# Editing a minibinder against an Erwinia antibiotic biosynthesis monooxygenase

The target, an Erwinia antibiotic biosynthesis monooxygenase or one domain of it: MSDKNIRIVAKFISAAGKADELKKVLSAGIKPARAEEGCLHYDLYRSVEDGNVFLFHETWKDAQSVDIHGGQPHTTRSNPGVISYQGQKF

The starting design, a 91-residue minibinder: SYEEAKAEAYRLWEKVNRYPVGSEERRRAIRELMDFVRRAVEGRDLPNLPKPMSPEERREAAERLLDFLEFALEEGYFNDALLVLKSLMAQ

A model of the two together, with the target as the first chain:
């Protein structure tokens, strides 16, 4: 509830037949993201109703930390053919 | 019983959704739902979390998932809140 912290819900849906590959790709980013100075929380969840759907729940120190995260190699990696949908909310 | 707990959780969730985001009524309904769900999952394994986990890791994961639910309810993220609630109440 602090005006300083930024909470993000990021949603990824795998391409057909690619859920396990997407899980691997998203999971590989967890430790690097959590190691970023501005990262307070960075958690990955997989939907029980639809195993193709993944959510991140993220808490960042400030907007600058979010911008820095968005530019990191572990965030910007290309995954052609693995993701059918990607979106986020603040 | 499990079915009774599930039915109660969804009734409370529907109550939250009757009120506008940011209203005092909604905030109170969220508190009621969160108190219930926290109590319902206390000391239980959460079947949809990564396995295996130590008892400490399970407690932390449960607390983070509860925090996620509360955030989604407060912000009006309907589908995200429902996804998380289903994960918490899954058998």
């Amino acid at each position: 509830m602090s005006d300083k912290n930024i909470r993000i819900v990021a949603k990824f849906i795998s391409a057909a037949g690619k859920a396990d590959e997407l899980k691997k790709v998203l999971s590989a980013g967890i430790k690097p993201a959590r190691a970023e100075e501005g990262c307070l929380h960075y958690d990955l969840y997989r939907s029980v109703e639809d195993g193709n759907v993944f959510l991140f729940h993220e808490t960042w120190k400030d907007a600058q930390s979010v911008d820095i995260h968005g530019g990191q190699p572990h965030t910007t990696r290309s995954n052609p053919g693995v993701i059918s949908y990607q979106g986020q909310k603040f | 019983s499990y079915e009774e707990a599930k039915a109660e959780a969804y009734r409370l969730w529907e109550k939250v959704n009757r009120y506008p985001v940011g209203s005092e009524e909604r905030r109170r309904a969220i508190r009621e739902l969160m108190d219930f769900v926290r109590r319902a999952v206390e000391g239980r394994d959460l079947p949809n979390l990564p396995k295996p986990m130590s008892p400490e890791e399970r407690r932390e994961a449960a607390e983070r998932l509860l925090d996620f639910l509360e955030f989604a309810l407060e912000e009006g993220y309907f589908n995200d809140a429902l996804l998380v609630l289903k994960s918490l109440m899954a058998q």

The site lay mainly on the target's strands, where Val9, Tyr45, Leu55 and His57 offered packing surface among the charged Arg7, Asp43 and Lys89. A nearby loop supplied Ser47 and Glu49. The starting binder met this face chiefly with helices 3 and 4.

Nothing was measured in a lab: structures and outcomes alike came from a prediction model. Each mutant was made from, and compared with, the best design so far, called the template.

## 1. F68L

F68L, in binder helix 3, was favored by the calculation. Phenylalanine had rested against the target's Val9, Tyr45, Leu55 and His57, while leucine kept only Tyr45 and His57. The shorter contact list does not explain the gain, though a smaller, flexible hydrophobic side chain may fit more easily. This mutant became the template.

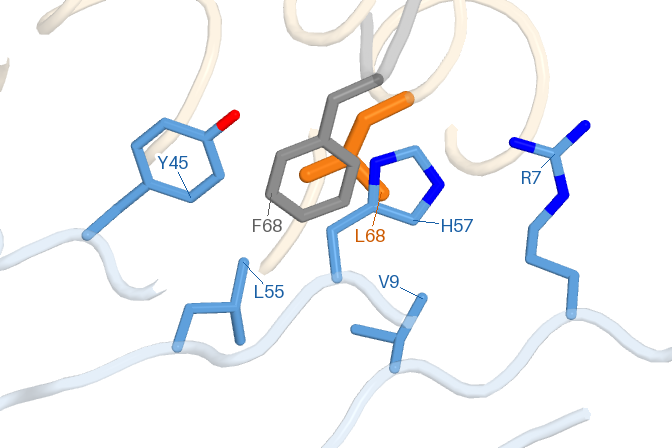
F68L beside target Arg7, Val9, Tyr45, Leu55 and His57, with the old side chain in gray, the new one in orange and target residues in blue. These views use one predicted model apiece and draw its polar contacts as dashes; the discussion ignores those that don't recur across predictions.

## 2. D80T

In helix 4, D80T underperformed in silico. Aspartate had formed salt bridges with the target's Lys11 and Lys89, whereas threonine only grazed Val9 and Gln88. A neutral side chain cannot offset two positive charges, which probably accounts for the drop. Asp80 stayed.

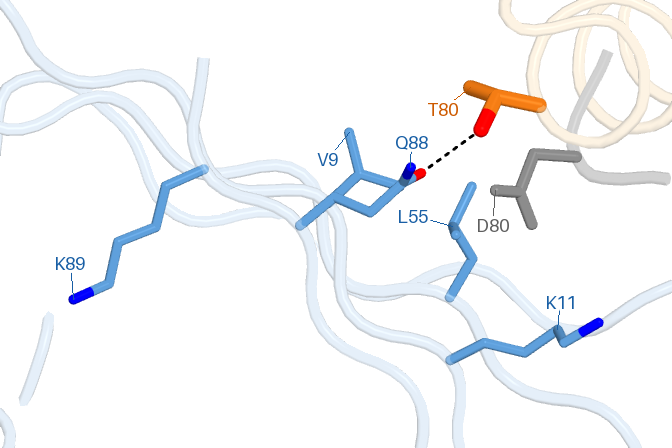
D80T with target Val9, Lys11, Gln88 and Lys89.

## 3. F71K

F71K, in helix 3, brought a large predicted loss. The ring had lain against the target's Arg7, Val9 and Phe90, and with lysine the model could not place the binder reliably. Replacing a hydrophobic ring with a positive charge beside an arginine likely cost packing and added repulsion.

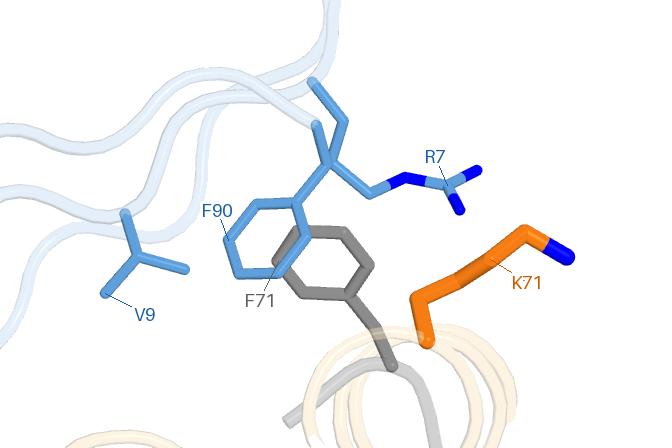
F71K with target Arg7, Val9 and Phe90.

## 4. K86L

The helix 4 edit K86L ranked worse. Leucine still leaned on the target's Glu49 but could not reproduce lysine's salt bridge to it. Binder Lys6 paired with that glutamate instead, apparently without making up the difference. The template kept Lys86.

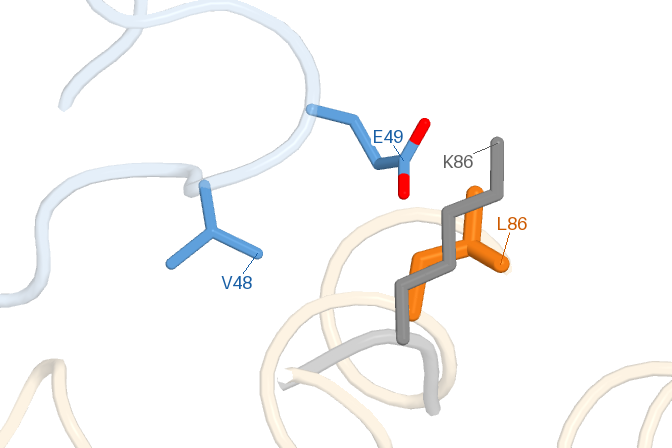
K86L with target Val48 and Glu49.

## 5. F71W and A90Y

Together, F71W in helix 3 and A90Y near the binder's C-terminus outperformed the template in silico. Tryptophan kept the contacts with the target's Arg7 and Val9 but left Phe90. Tyrosine settled against target Val48, which alanine had scarcely reached. Larger rings may bury more surface, but neither edit was tested alone, so the credit cannot be assigned. Both were carried forward.

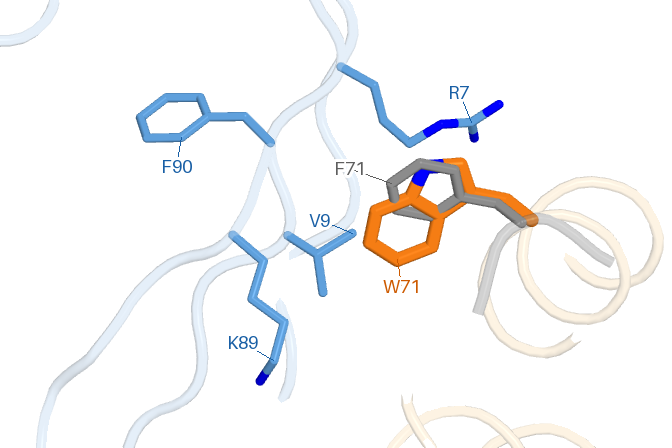
F71W with target Arg7, Val9, Lys89 and Phe90.

## 6. L68Q

With L68Q in helix 3, the binder was far less likely to bind, by the model. Leucine had nestled against the target's Tyr45 and His57, and the mutant had no dependable pose. Glutamine is similar in size, so the likely problem was a polar amide in a spot suited to hydrocarbon.

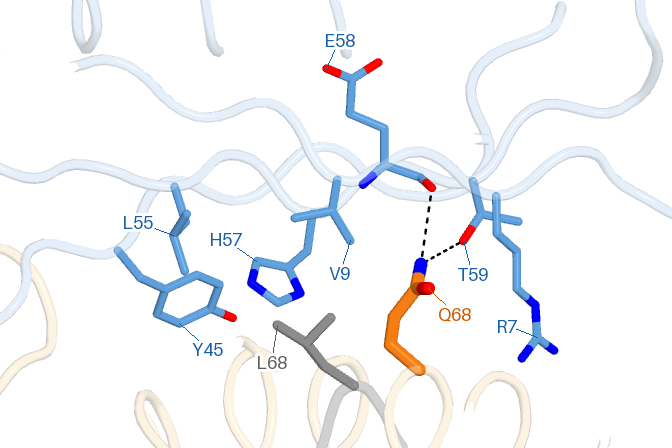
L68Q with target Arg7, Val9, Tyr45, Leu55 and His57.

## 7. L83A

L83A, in helix 4, was strongly disfavored by the calculation. Leucine had touched the target's Ser47, while alanine held no consistent contact. A methyl group was presumably too short to bridge the gap, although that lost contact alone seems small for so large an effect.

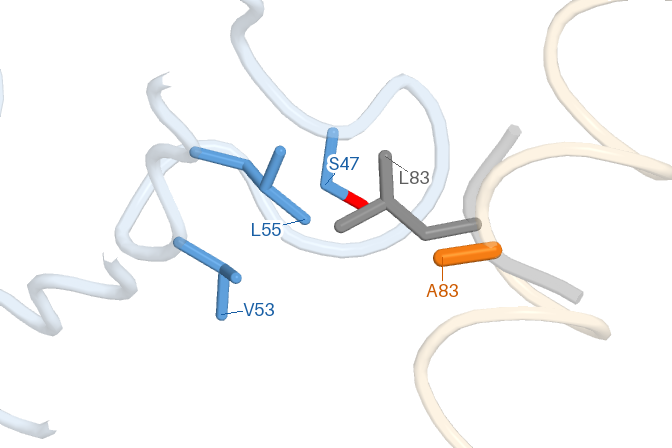
L83A with target Ser47, Val53 and Leu55.

## 8. D67P and L83P

The pairing of D67P in helix 3 with L83P in helix 4 ranked far worse. Asp67 had formed a salt bridge with the target's Arg7, and Leu83 had met Ser47. The mutant's placement was too uncertain to read contacts from. Proline lacks the backbone NH that helices rely on, so either edit, or both, may have distorted the binding face.

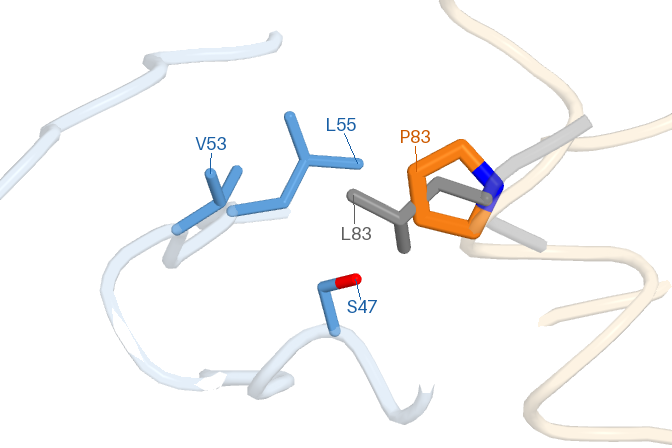
L83P, laid onto the earlier design's pose, with target Ser47, Val53 and Leu55.

## 9. S87I

S87I, in helix 4, produced a large predicted gain. Serine had only brushed the target's Arg46 and Val48, but isoleucine packed against Tyr45 and Leu55, plausibly giving those side chains a hydrophobic partner.

The pose also shifted. The binder's loop residues Leu46 and Pro47 now met target Tyr45, and Pro47 made a backbone-to-backbone hydrogen bond with target Arg46. These additions appear to have outweighed the loss of salt bridges from binder Asp67 to target Arg7 and from binder Asp80 to target Lys11. This became the new template.

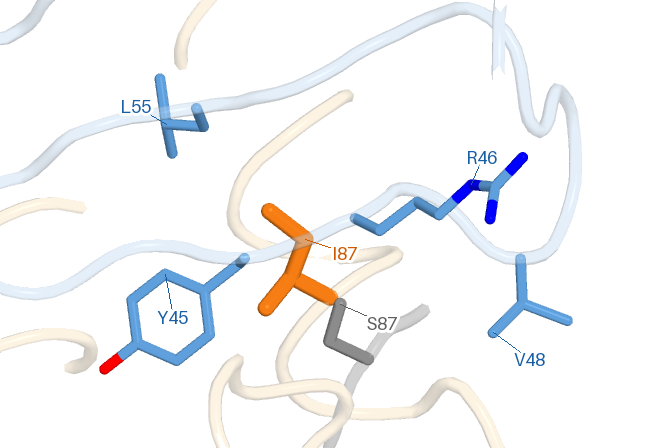
S87I with target Tyr45, Arg46, Val48 and Leu55.

## 10. L83Y

L83Y, in helix 4, was disfavored by the calculation. Leucine had by now come to rest on the target's Val53 and Leu55. Tyrosine kept both, added Ser47, and hydrogen-bonded to the backbone of Tyr45, Ser47 and Leu55. However, the binder moved, and its Leu46 and Pro47 lost their hold on the target. The bulkier ring seems to have gained local contacts at the loop's expense, and Leu83 stayed.

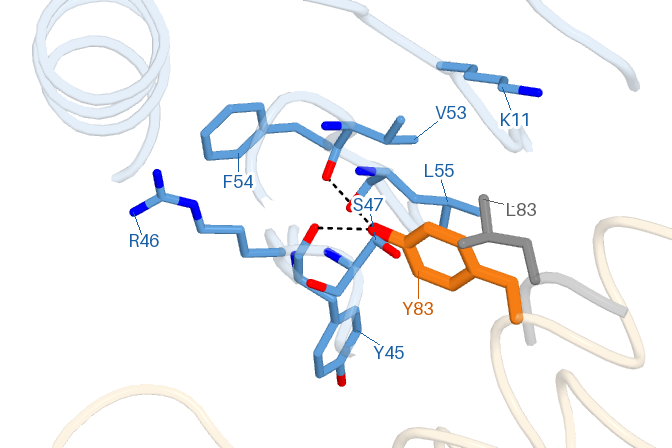
L83Y with target Tyr45, Ser47, Val53 and Leu55.

## 11. P47L and Y77A

Two loop edits, P47L and Y77A, underperformed by a wide margin in silico. Leu47 hardly reached the target's Tyr45 and lacked proline's backbone hydrogen bond to Arg46. Ala77 gave up tyrosine's packing against target Lys89. The binder's Leu46 and Leu49 also lost contacts, suggesting a loosened loop, but the two edits' shares cannot be separated.

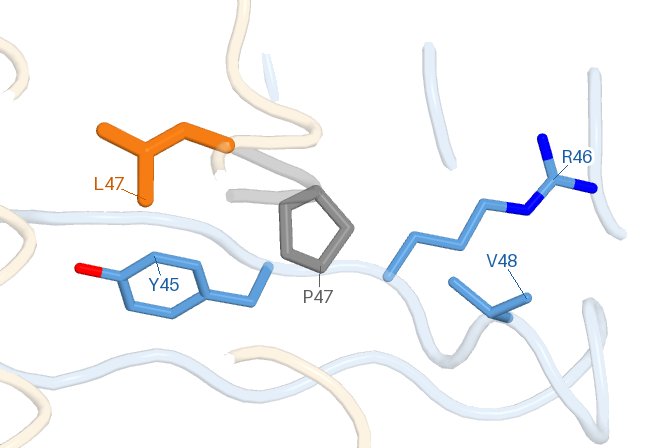
P47L with target Tyr45, Arg46 and Val48.

## 12. L68Y

A large predicted loss followed L68Y in helix 3. Leucine had contacted the target's Arg7, Val9 and His57, and tyrosine kept only Val9. The binder's Tyr77 and Asp80 also stopped packing against target Lys89. Since phenylalanine had ranked below leucine too, an aromatic ring may be too bulky here.

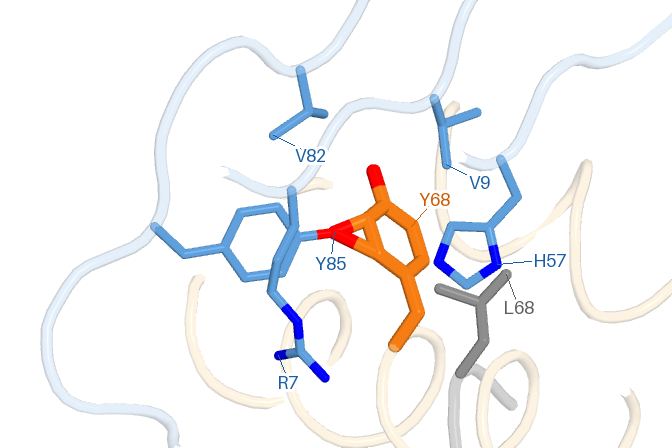
L68Y with target Arg7, Val9 and His57.

## 13. P47A and Y77K

The loop edits P47A and Y77K made the design much less likely to bind, by the model. Alanine retained neither proline's packing on target Tyr45 nor its hydrogen bond to Arg46. Lys77 merely skimmed target Gln88, where tyrosine had lain against Lys89. A more flexible loop and repulsion between lysines are both plausible causes, and this mutant cannot distinguish them.

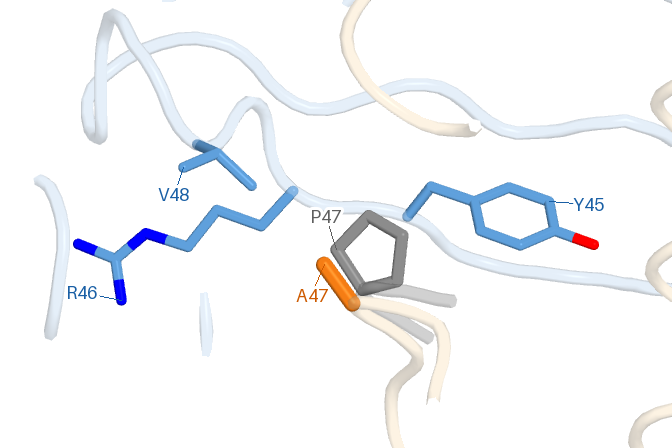
P47A with target Tyr45, Arg46 and Val48.

## 14. R64T

R64T, in helix 3, ranked far below the template. Arginine had packed against and hydrogen-bonded to the target's His41 while forming a salt bridge with Asp43. With threonine, the model found no trustworthy arrangement. The short, neutral side chain probably lacked both the reach and the charge to anchor this edge.

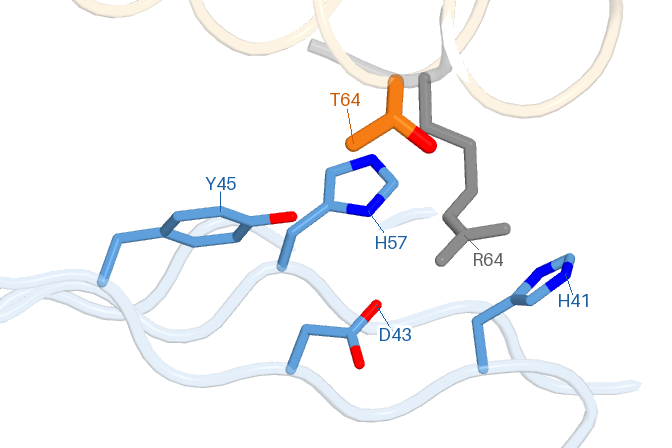
R64T with target His41, Asp43, Tyr45 and His57.

## 15. P47Y

On its own, the loop edit P47Y was heavily disfavored by the calculation. Tyrosine made no lasting target contact, forfeiting proline's packing on Tyr45 and its backbone hydrogen bond with Arg46. Leucine and alanine had lost that bond too, in the double mutants. Proline's rigid ring may hold the loop in the shape needed to meet the target's strand.

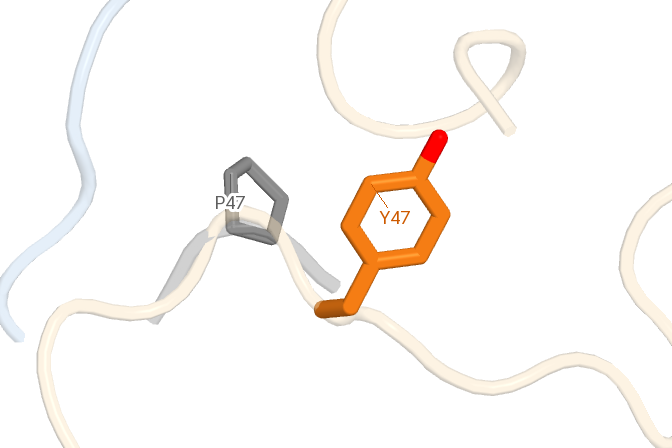
P47Y, with the old binder laid onto the new pose and no target residue near enough to draw.

## 16. L68V

L68V, in helix 3, came out as a predicted loss, milder than those from glutamine or tyrosine. Valine kept the target's Val9 and His57 but no longer reached Arg7. It preserved the hydrophobic character, yet it is shorter than leucine and less comfortable in helices, and either difference could have mattered.

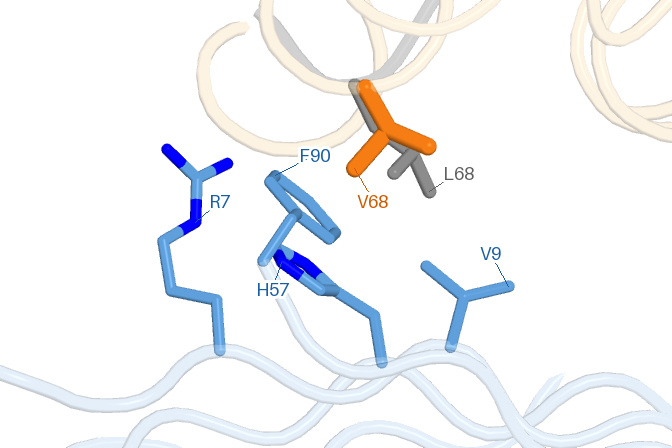
L68V with target Arg7, Val9, His57 and Phe90.

## What this target wants from a binder

The best design was mutant 9, carrying F68L, F71W, S87I and A90Y. It ranked far better than the start, and its interface was predicted with confidence.

Its sequence: SYEEAKAEAYRLWEKVNRYPVGSEERRRAIRELMDFVRRAVEGRDLPNLPKPMSPEERREAAERLLDLLEWALEEGYFNDALLVLKILMYQ

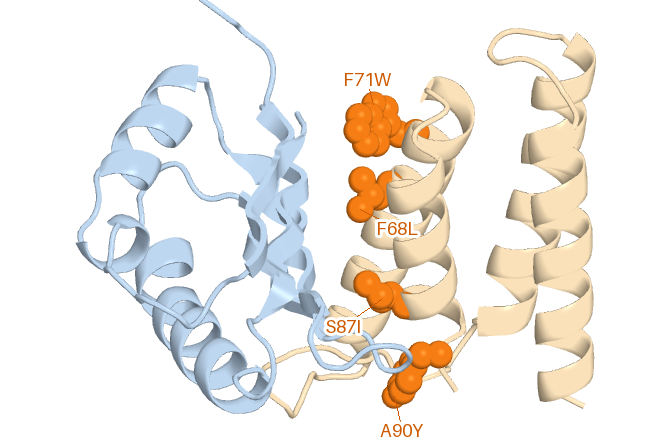
The final complex, with the target in pale blue, the binder in pale orange and side chains that differ from the start as orange spheres.

The predictions favor medium-sized aliphatic side chains at the center: binder Leu68 against target Arg7, Val9 and His57, Leu83 against Val53 and Leu55, and Ile87 against Tyr45 and Leu55. They also favor proline at binder position 47, in a loop that covers target Tyr45 and hydrogen-bonds to the backbone of Leu44 and Arg46.

Around that center, they favor complementary charges: binder Arg64 for target Asp43, Asp80 for Lys89, and Lys86 for Glu49. The best design also placed aromatic rings at the edges, with Trp71 and Tyr77 near target Lys89 and Tyr90 on Val48, though their individual contributions were not isolated.

The calculations argue against neutralizing those charges, putting lysine at binder position 71, making position 68 polar, or going smaller or bulkier than leucine at 68 or 83. Replacing Pro47 and adding prolines to the contact helices also fared poorly. More contacts at a single residue did not guarantee a better rank, so each side chain is best judged by how the whole binder sits.